# Nanobody mutants against pyridoxamine 5'-phosphate oxidase

The target is pyridoxamine 5'-phosphate oxidase from Amycolatopsis.

Target sequence: MGGSRAESLSHGECLRLLGRAGVGRVVYTKHAMPAIDLVAYTMREGAVIIRSPGDSELPAAVRNAVVAFQADRLSADLADGWTVSVVGHATEISDRTEVTELAALPELSAPPPWATSGADRFLKITVKLASGTRMGDGR

Starting nanobody, numbered sequentially rather than by an antibody scheme: QLQLVESGGGLVQAGGSLRLSCTASGSADFMGWFRQGPGKEREFVAVINRAGDSTYYVDSVKGRFTISRDNAKNTLYLQMNSLKSEDTAVYYCAAWVFGGYLGQYWGKGTRVTVSS

All structures and rankings here are predictions about the interface, and none has been tested by experiment.

## The contact with target Tyr28 and Thr29

The first mutant, Gln104Asp, ranks far lower than the starting design, which serves as the template until a mutant outranks it. The binder's Gln104 rests against target Tyr28 and hydrogen-bonds to target Thr29, including its backbone. The mutant has no reliable predicted pose, so the cause must be inferred: aspartate is shorter, carries a negative charge and lacks glutamine's side-chain hydrogen-bond donor.

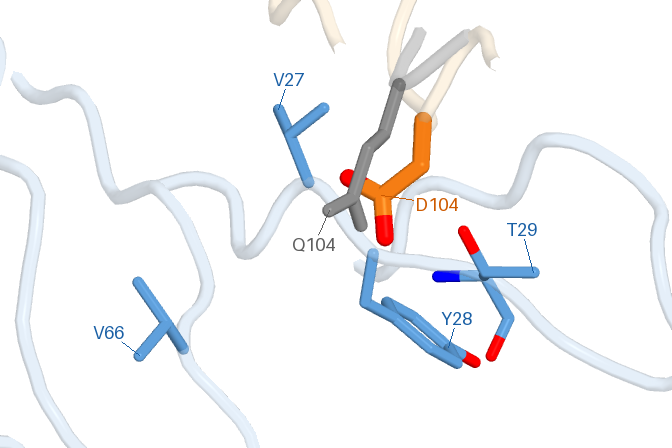
Gln104Asp is overlaid on the template's pose, with the old side chain gray, the new one orange and target Val27, Tyr28, Thr29 and Val66 blue. Each close-up shows one of several predicted models, with close polar atoms joined by dashes; some don't hold up in repeat predictions, and the text doesn't count them.

Gln104Ile ranks lower than the template, though by less than aspartate does. Its placement is also uncertain. Isoleucine avoids the charge, but its side chain cannot hydrogen-bond to target Thr29, and its short, branched shape may offer too little packing in return.

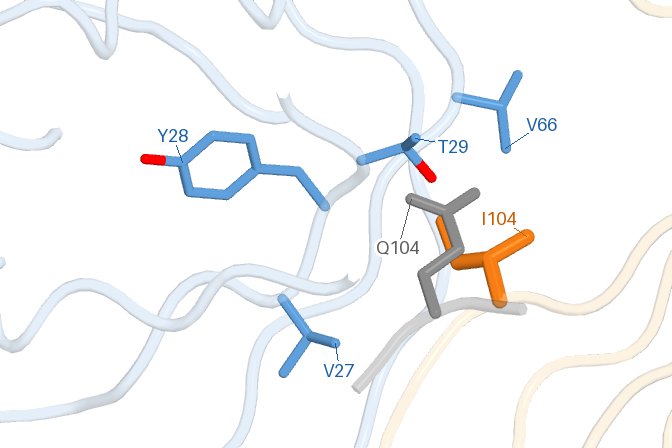
Gln104Ile is shown beside target Val27, Tyr28, Thr29 and Val66.

## Contacts near target Leu129 and Pro34

With Asn49Ile, the design ranks lower. The binder's Asn49 only grazes target Leu129 and Ser131, yet the mutant cannot be placed with confidence. Such light contacts do not explain the drop, although a small polar residue may suit the surrounding binder structure.

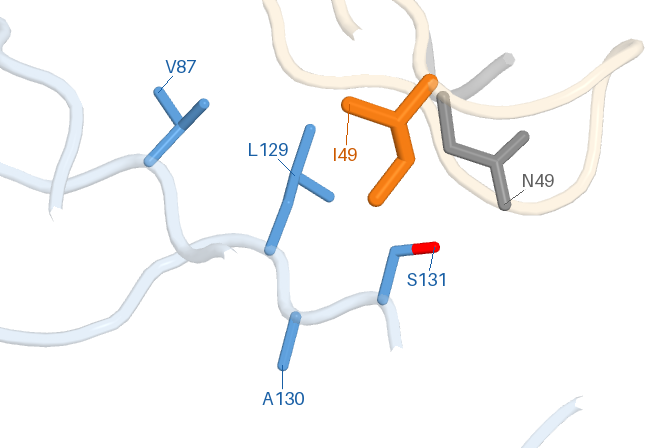
Asn49Ile appears with target Val87, Leu129, Ala130 and Ser131.

The Tyr105Arg mutant ranks far lower. In the template, Tyr105 lies against target Pro34, a common pairing of an aromatic face with a proline ring. Arginine gives no dependable pose, perhaps because a flexible, charged chain is a poor substitute for that face.

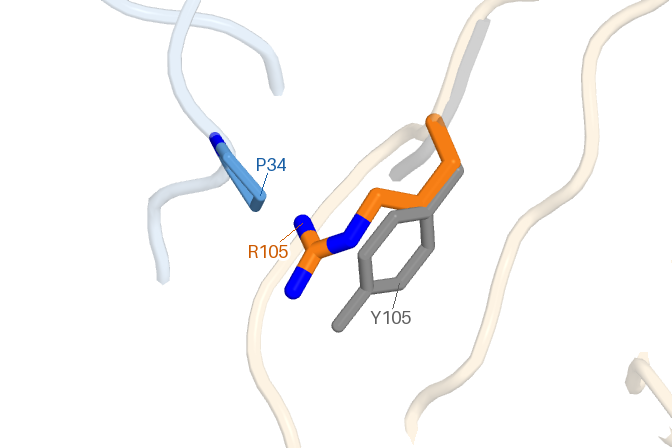
Tyr105Arg is overlaid on the template's pose beside target Pro34.

## The face of the target's strands

Phe30Leu/Phe98Pro ranks far lower than the template. Binder Phe30 covers target Ser85, Val86, Val87, Leu129 and Ser131, while binder Phe98 covers target Val27, Ala68, Phe69, Gln70 and Ser85. Removing both rings probably strips much of the packing from these strands, and no clear pose emerges. The effects of the two edits cannot be separated.

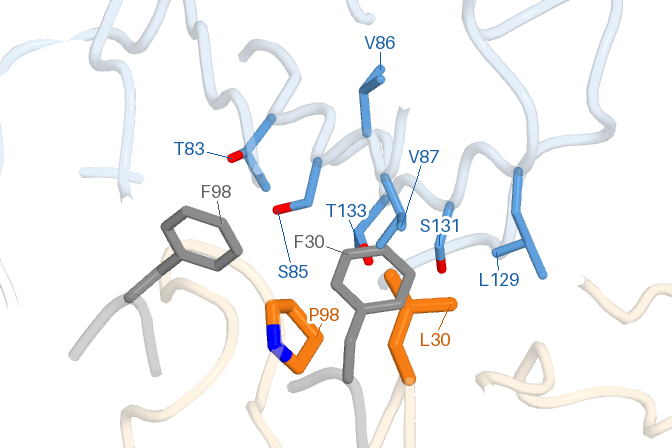
Phe30Leu/Phe98Pro is shown with target residues including Ser85, Val87, Leu129 and Ser131.

## The CDR3 loop along target Val27 to Ile36

Gln104Phe, in the binder's third complementarity-determining region (CDR3), ranks higher and becomes the template. The ring gives up glutamine's hydrogen bonds to target Thr29, keeps the contact with Tyr28 and adds Val27 and Pro34. Elsewhere, binder Phe34 leaves target Val66, binder Tyr105 leaves target Pro34, and binder Trp106 loses its hydrogen bond to target Thr29. The broad ring apparently offsets these losses with packing that aspartate and isoleucine are too short to supply.

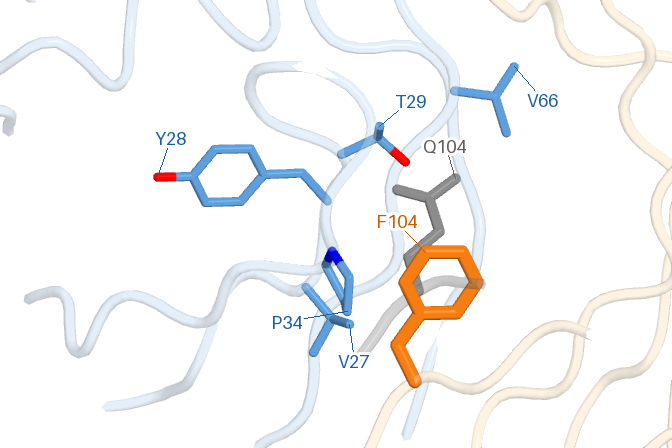
Gln104Phe is shown among target Val27, Tyr28, Thr29, Pro34 and Val66.

Leu102Pro/Phe104Gln ranks far higher than this template and replaces it. Whereas Leu102 only brushes target Arg25 in the Phe104 design, Pro102 sits against target Ile36. The restored Gln104 lies on target Tyr28, pairs with it through a backbone-to-backbone hydrogen bond, and bonds to Thr29 again. Binder Phe34 and Trp96 gain contact with target Val66, and binder Phe98 with target Phe69.

Because position 104 has reverted, this mutant differs from the start only by Leu102Pro, so its advantage over the start belongs to proline. Leucine also reaches target Ile36 in the starting design, which suggests that proline helps by restricting the loop to a shape suited to backbone pairing.

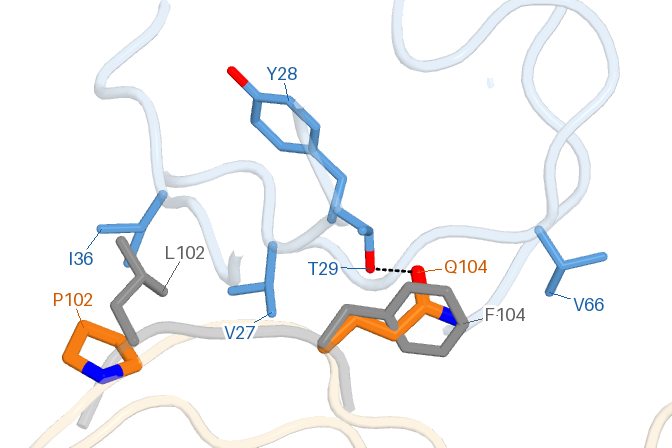
Leu102Pro/Phe104Gln is shown near target Tyr28, Thr29 and Ile36, with the old binder overlaid on the new pose.

## Around target Val87 and Lys128

Phe30Ser ranks far lower than the Pro102 template. Serine is small and polar, and probably cannot fill the space that phenylalanine occupies over target Val86, Val87 and Leu129. The prediction finds no convincing arrangement, even with binder Phe98 intact.

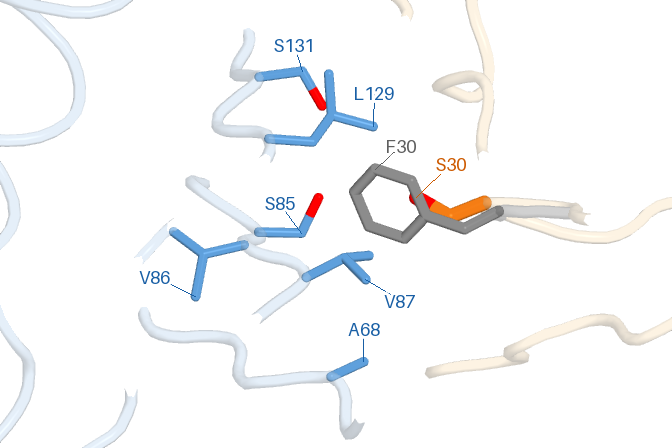
Phe30Ser is shown over target Ser85, Val86, Val87, Leu129 and Ser131.

For Tyr56Asp, the ranking is far lower. Binder Tyr56 lies against target Lys128, so an acidic replacement might seem to offer a salt bridge, but no trustworthy pose results. Lysine also has a long hydrocarbon stem, and a large ring probably packs along it better than a short carboxylate can.

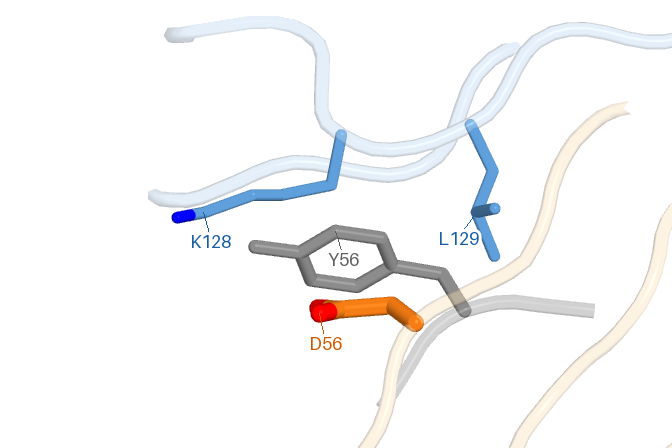
Tyr56Asp appears beside target Lys128 and Leu129.

The double mutant Tyr56His/Gln104Phe ranks far lower. It offers target Lys128 a smaller, more polar ring and removes the amide beside target Thr29, leaving the pose unresolved. Either edit could be responsible. Phenylalanine's earlier gain comes alongside binder Leu102 and Tyr56, and need not transfer to a different background.

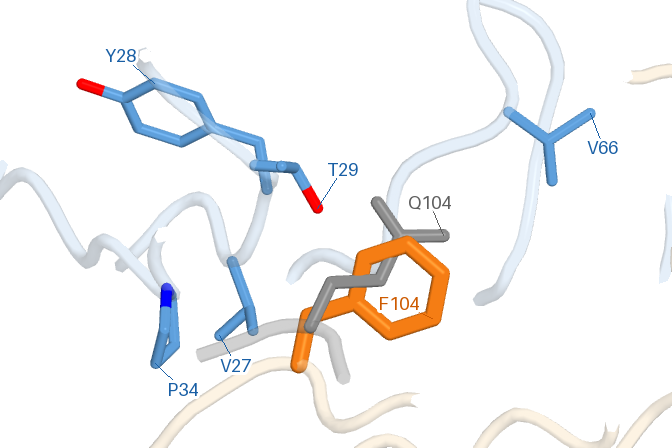
The Gln104Phe edit is shown with target Val27, Tyr28, Thr29, Pro34 and Val66.

## The middle of CDR3

Phe98Leu on its own ranks far lower. The template's ring spans target Val27, Ala68, Phe69, Gln70 and Ser85, whereas the mutant has no well-defined placement. Since leucine is also hydrophobic, this site seems to need the breadth and flatness of the ring as well.

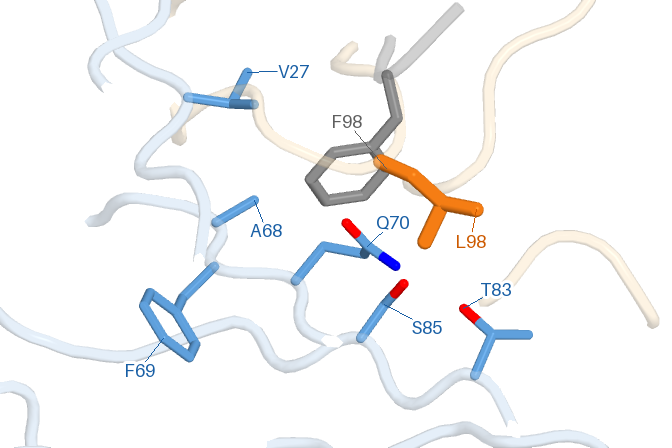
Phe98Leu is overlaid on the template's pose near target Val27, Ala68, Phe69, Gln70 and Ser85.

Gly103Asp leaves the design ranked far lower. Binder Gly103 makes only glancing contact with target Val27, Tyr28, Pro34 and Ala35. The mutant's contacts cannot be assigned, but there may be no room for a side chain, or the loop may need backbone angles that glycine adopts most easily.

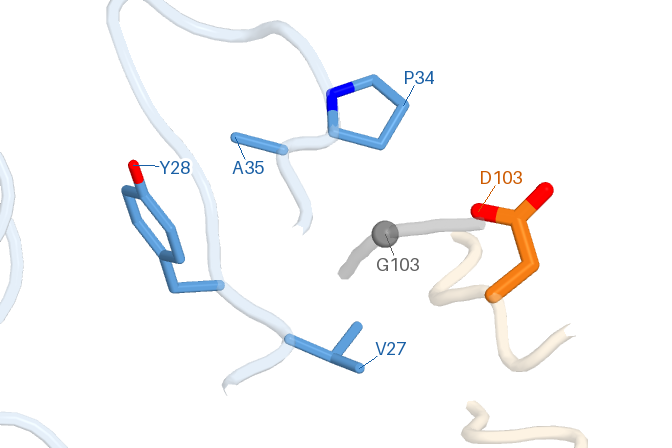
Gly103Asp is shown beside target Val27, Tyr28, Pro34 and Ala35.

Tyr101Asn ranks higher and is carried forward in the template. Neither residue at this position keeps a steady contact with the target. The gains appear elsewhere: binder Phe44 meets target Lys128, binder Trp96 meets target Val67, and binder Gln104 hydrogen-bonds to the backbone of target Val66. The effect is presumably indirect, perhaps because asparagine, which is common in turns, lets the loop settle more favorably.

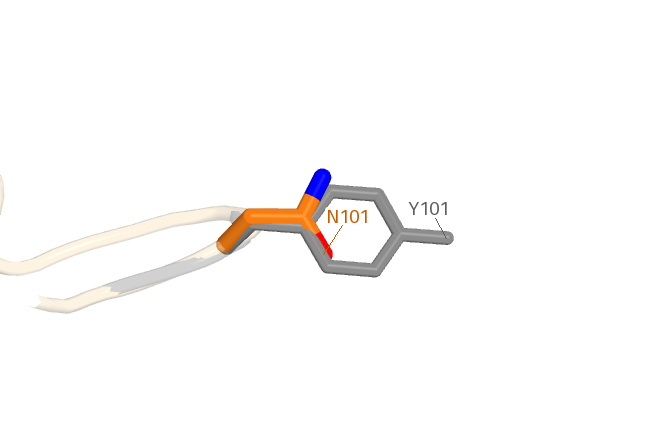
Tyr101Asn is shown with no target residue close enough to draw.

Against the Asn101 template, Pro102Phe ranks far lower. The edit replaces the compact ring on target Ile36 with a bulky side chain and frees the backbone. Either the added bulk or the added flexibility could explain why the predicted pose becomes unreliable.

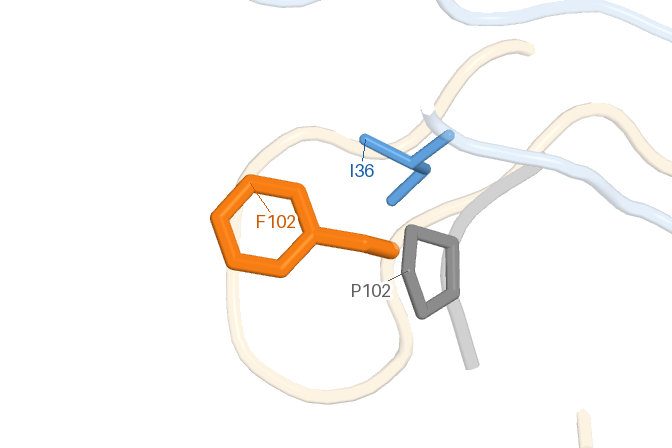
Pro102Phe appears next to target Ile36.

The Gly103Met mutant ranks far lower. Like aspartate, methionine yields no dependable model of the close approach to target Val27, Tyr28, Pro34 and Ala35. When charged and nonpolar replacements fare alike, limited space or backbone geometry is a likelier cause than polarity.

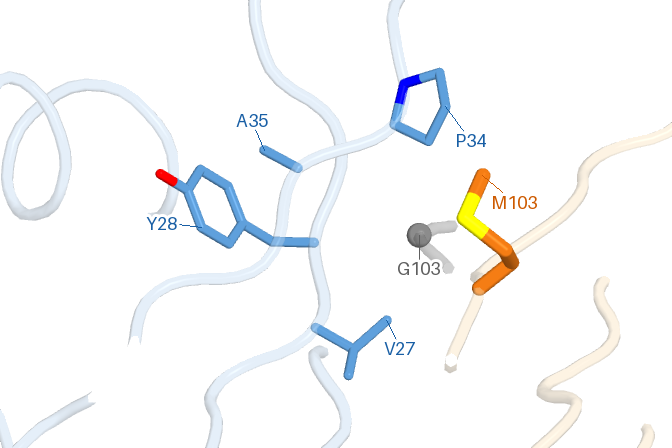
Gly103Met is shown beside target Val27, Tyr28, Pro34 and Ala35.

## Beside target Leu129 and Ser131

Asn49Tyr ranks far lower than the template. A large ring replaces a side chain that just skims target Leu129 and Ser131, and the binder's placement becomes uncertain. Together with the isoleucine result, this suggests that the position tolerates bulkier, more hydrophobic residues poorly.

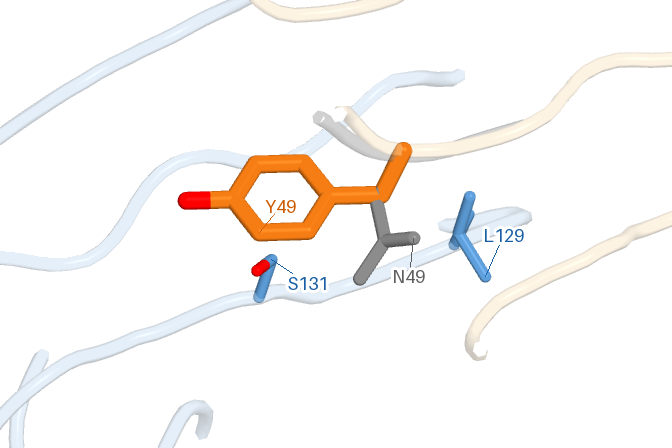
Asn49Tyr is overlaid on the template's pose beside target Leu129 and Ser131.

With Phe30Asn/Asn49Asp, the design ranks far lower. The edits remove the ring from target Val87 and Leu129 and put a charge nearby, and no credible pose remains. The Phe30Ser result suggests that losing the ring could be enough, but aspartate's share is unknown.

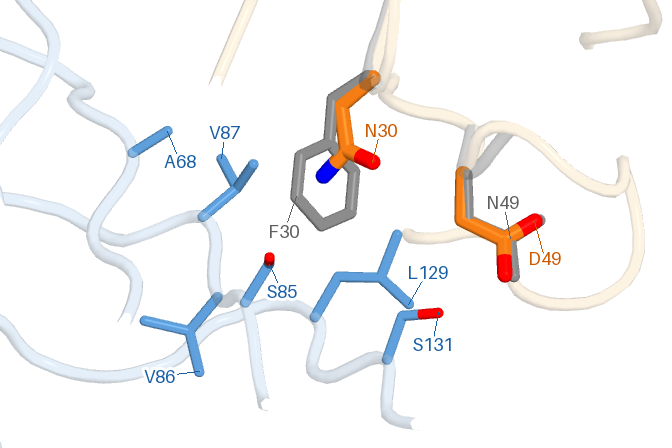
Phe30Asn/Asn49Asp is overlaid on the template's pose near target Ser85, Val87, Leu129 and Ser131.

## The interface as a whole

The best design is the Tyr101Asn/Leu102Pro mutant of the starting nanobody, and it ranks far higher than the start.

Final sequence: QLQLVESGGGLVQAGGSLRLSCTASGSADFMGWFRQGPGKEREFVAVINRAGDSTYYVDSVKGRFTISRDNAKNTLYLQMNSLKSEDTAVYYCAAWVFGGNPGQYWGKGTRVTVSS

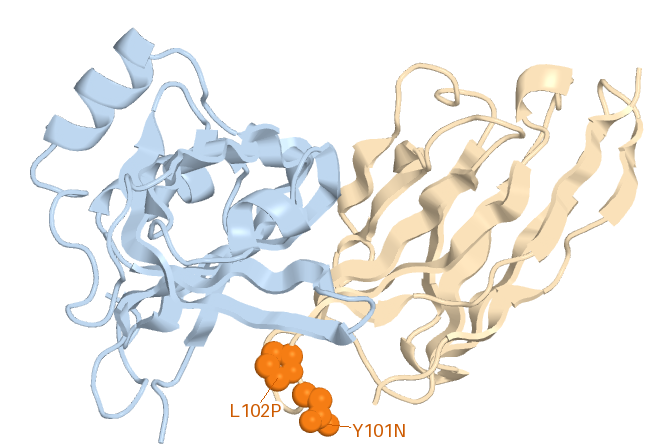
The final complex has the target in pale blue and the binder in pale orange, with the side chains from Tyr101Asn/Leu102Pro as orange spheres.

The predictions favor a binder that lays large aromatic side chains across the target's strands. Binder Phe30 covers the patch around target Val87 and Leu129, while binder Trp96 and Phe98 cover the patch around target Val27 and Ala68. Binder Tyr56 meets target Lys128, and binder Tyr105 meets target Pro34. The binder's Phe34, Phe44 and Val47 add packing and its Trp106 hydrogen-bonds to target Thr29, although these residues, like Trp96, are never varied.

Within CDR3, the predictions favor asparagine at 101, proline at 102 against target Ile36, and glycine at 103, probably for the loop shape they allow. In that setting, Gln104 supplies hydrogen bonds to target Tyr28, Thr29 and Val66. Phenylalanine at 104 ranks higher only in the starting background.

The edits to avoid, by these predictions, are those that trade the rings at binder positions 30, 56, 98 or 105 for smaller or charged groups, enlarge Asn49 or Pro102, give Gly103 a side chain, or place aspartate or isoleucine at 104.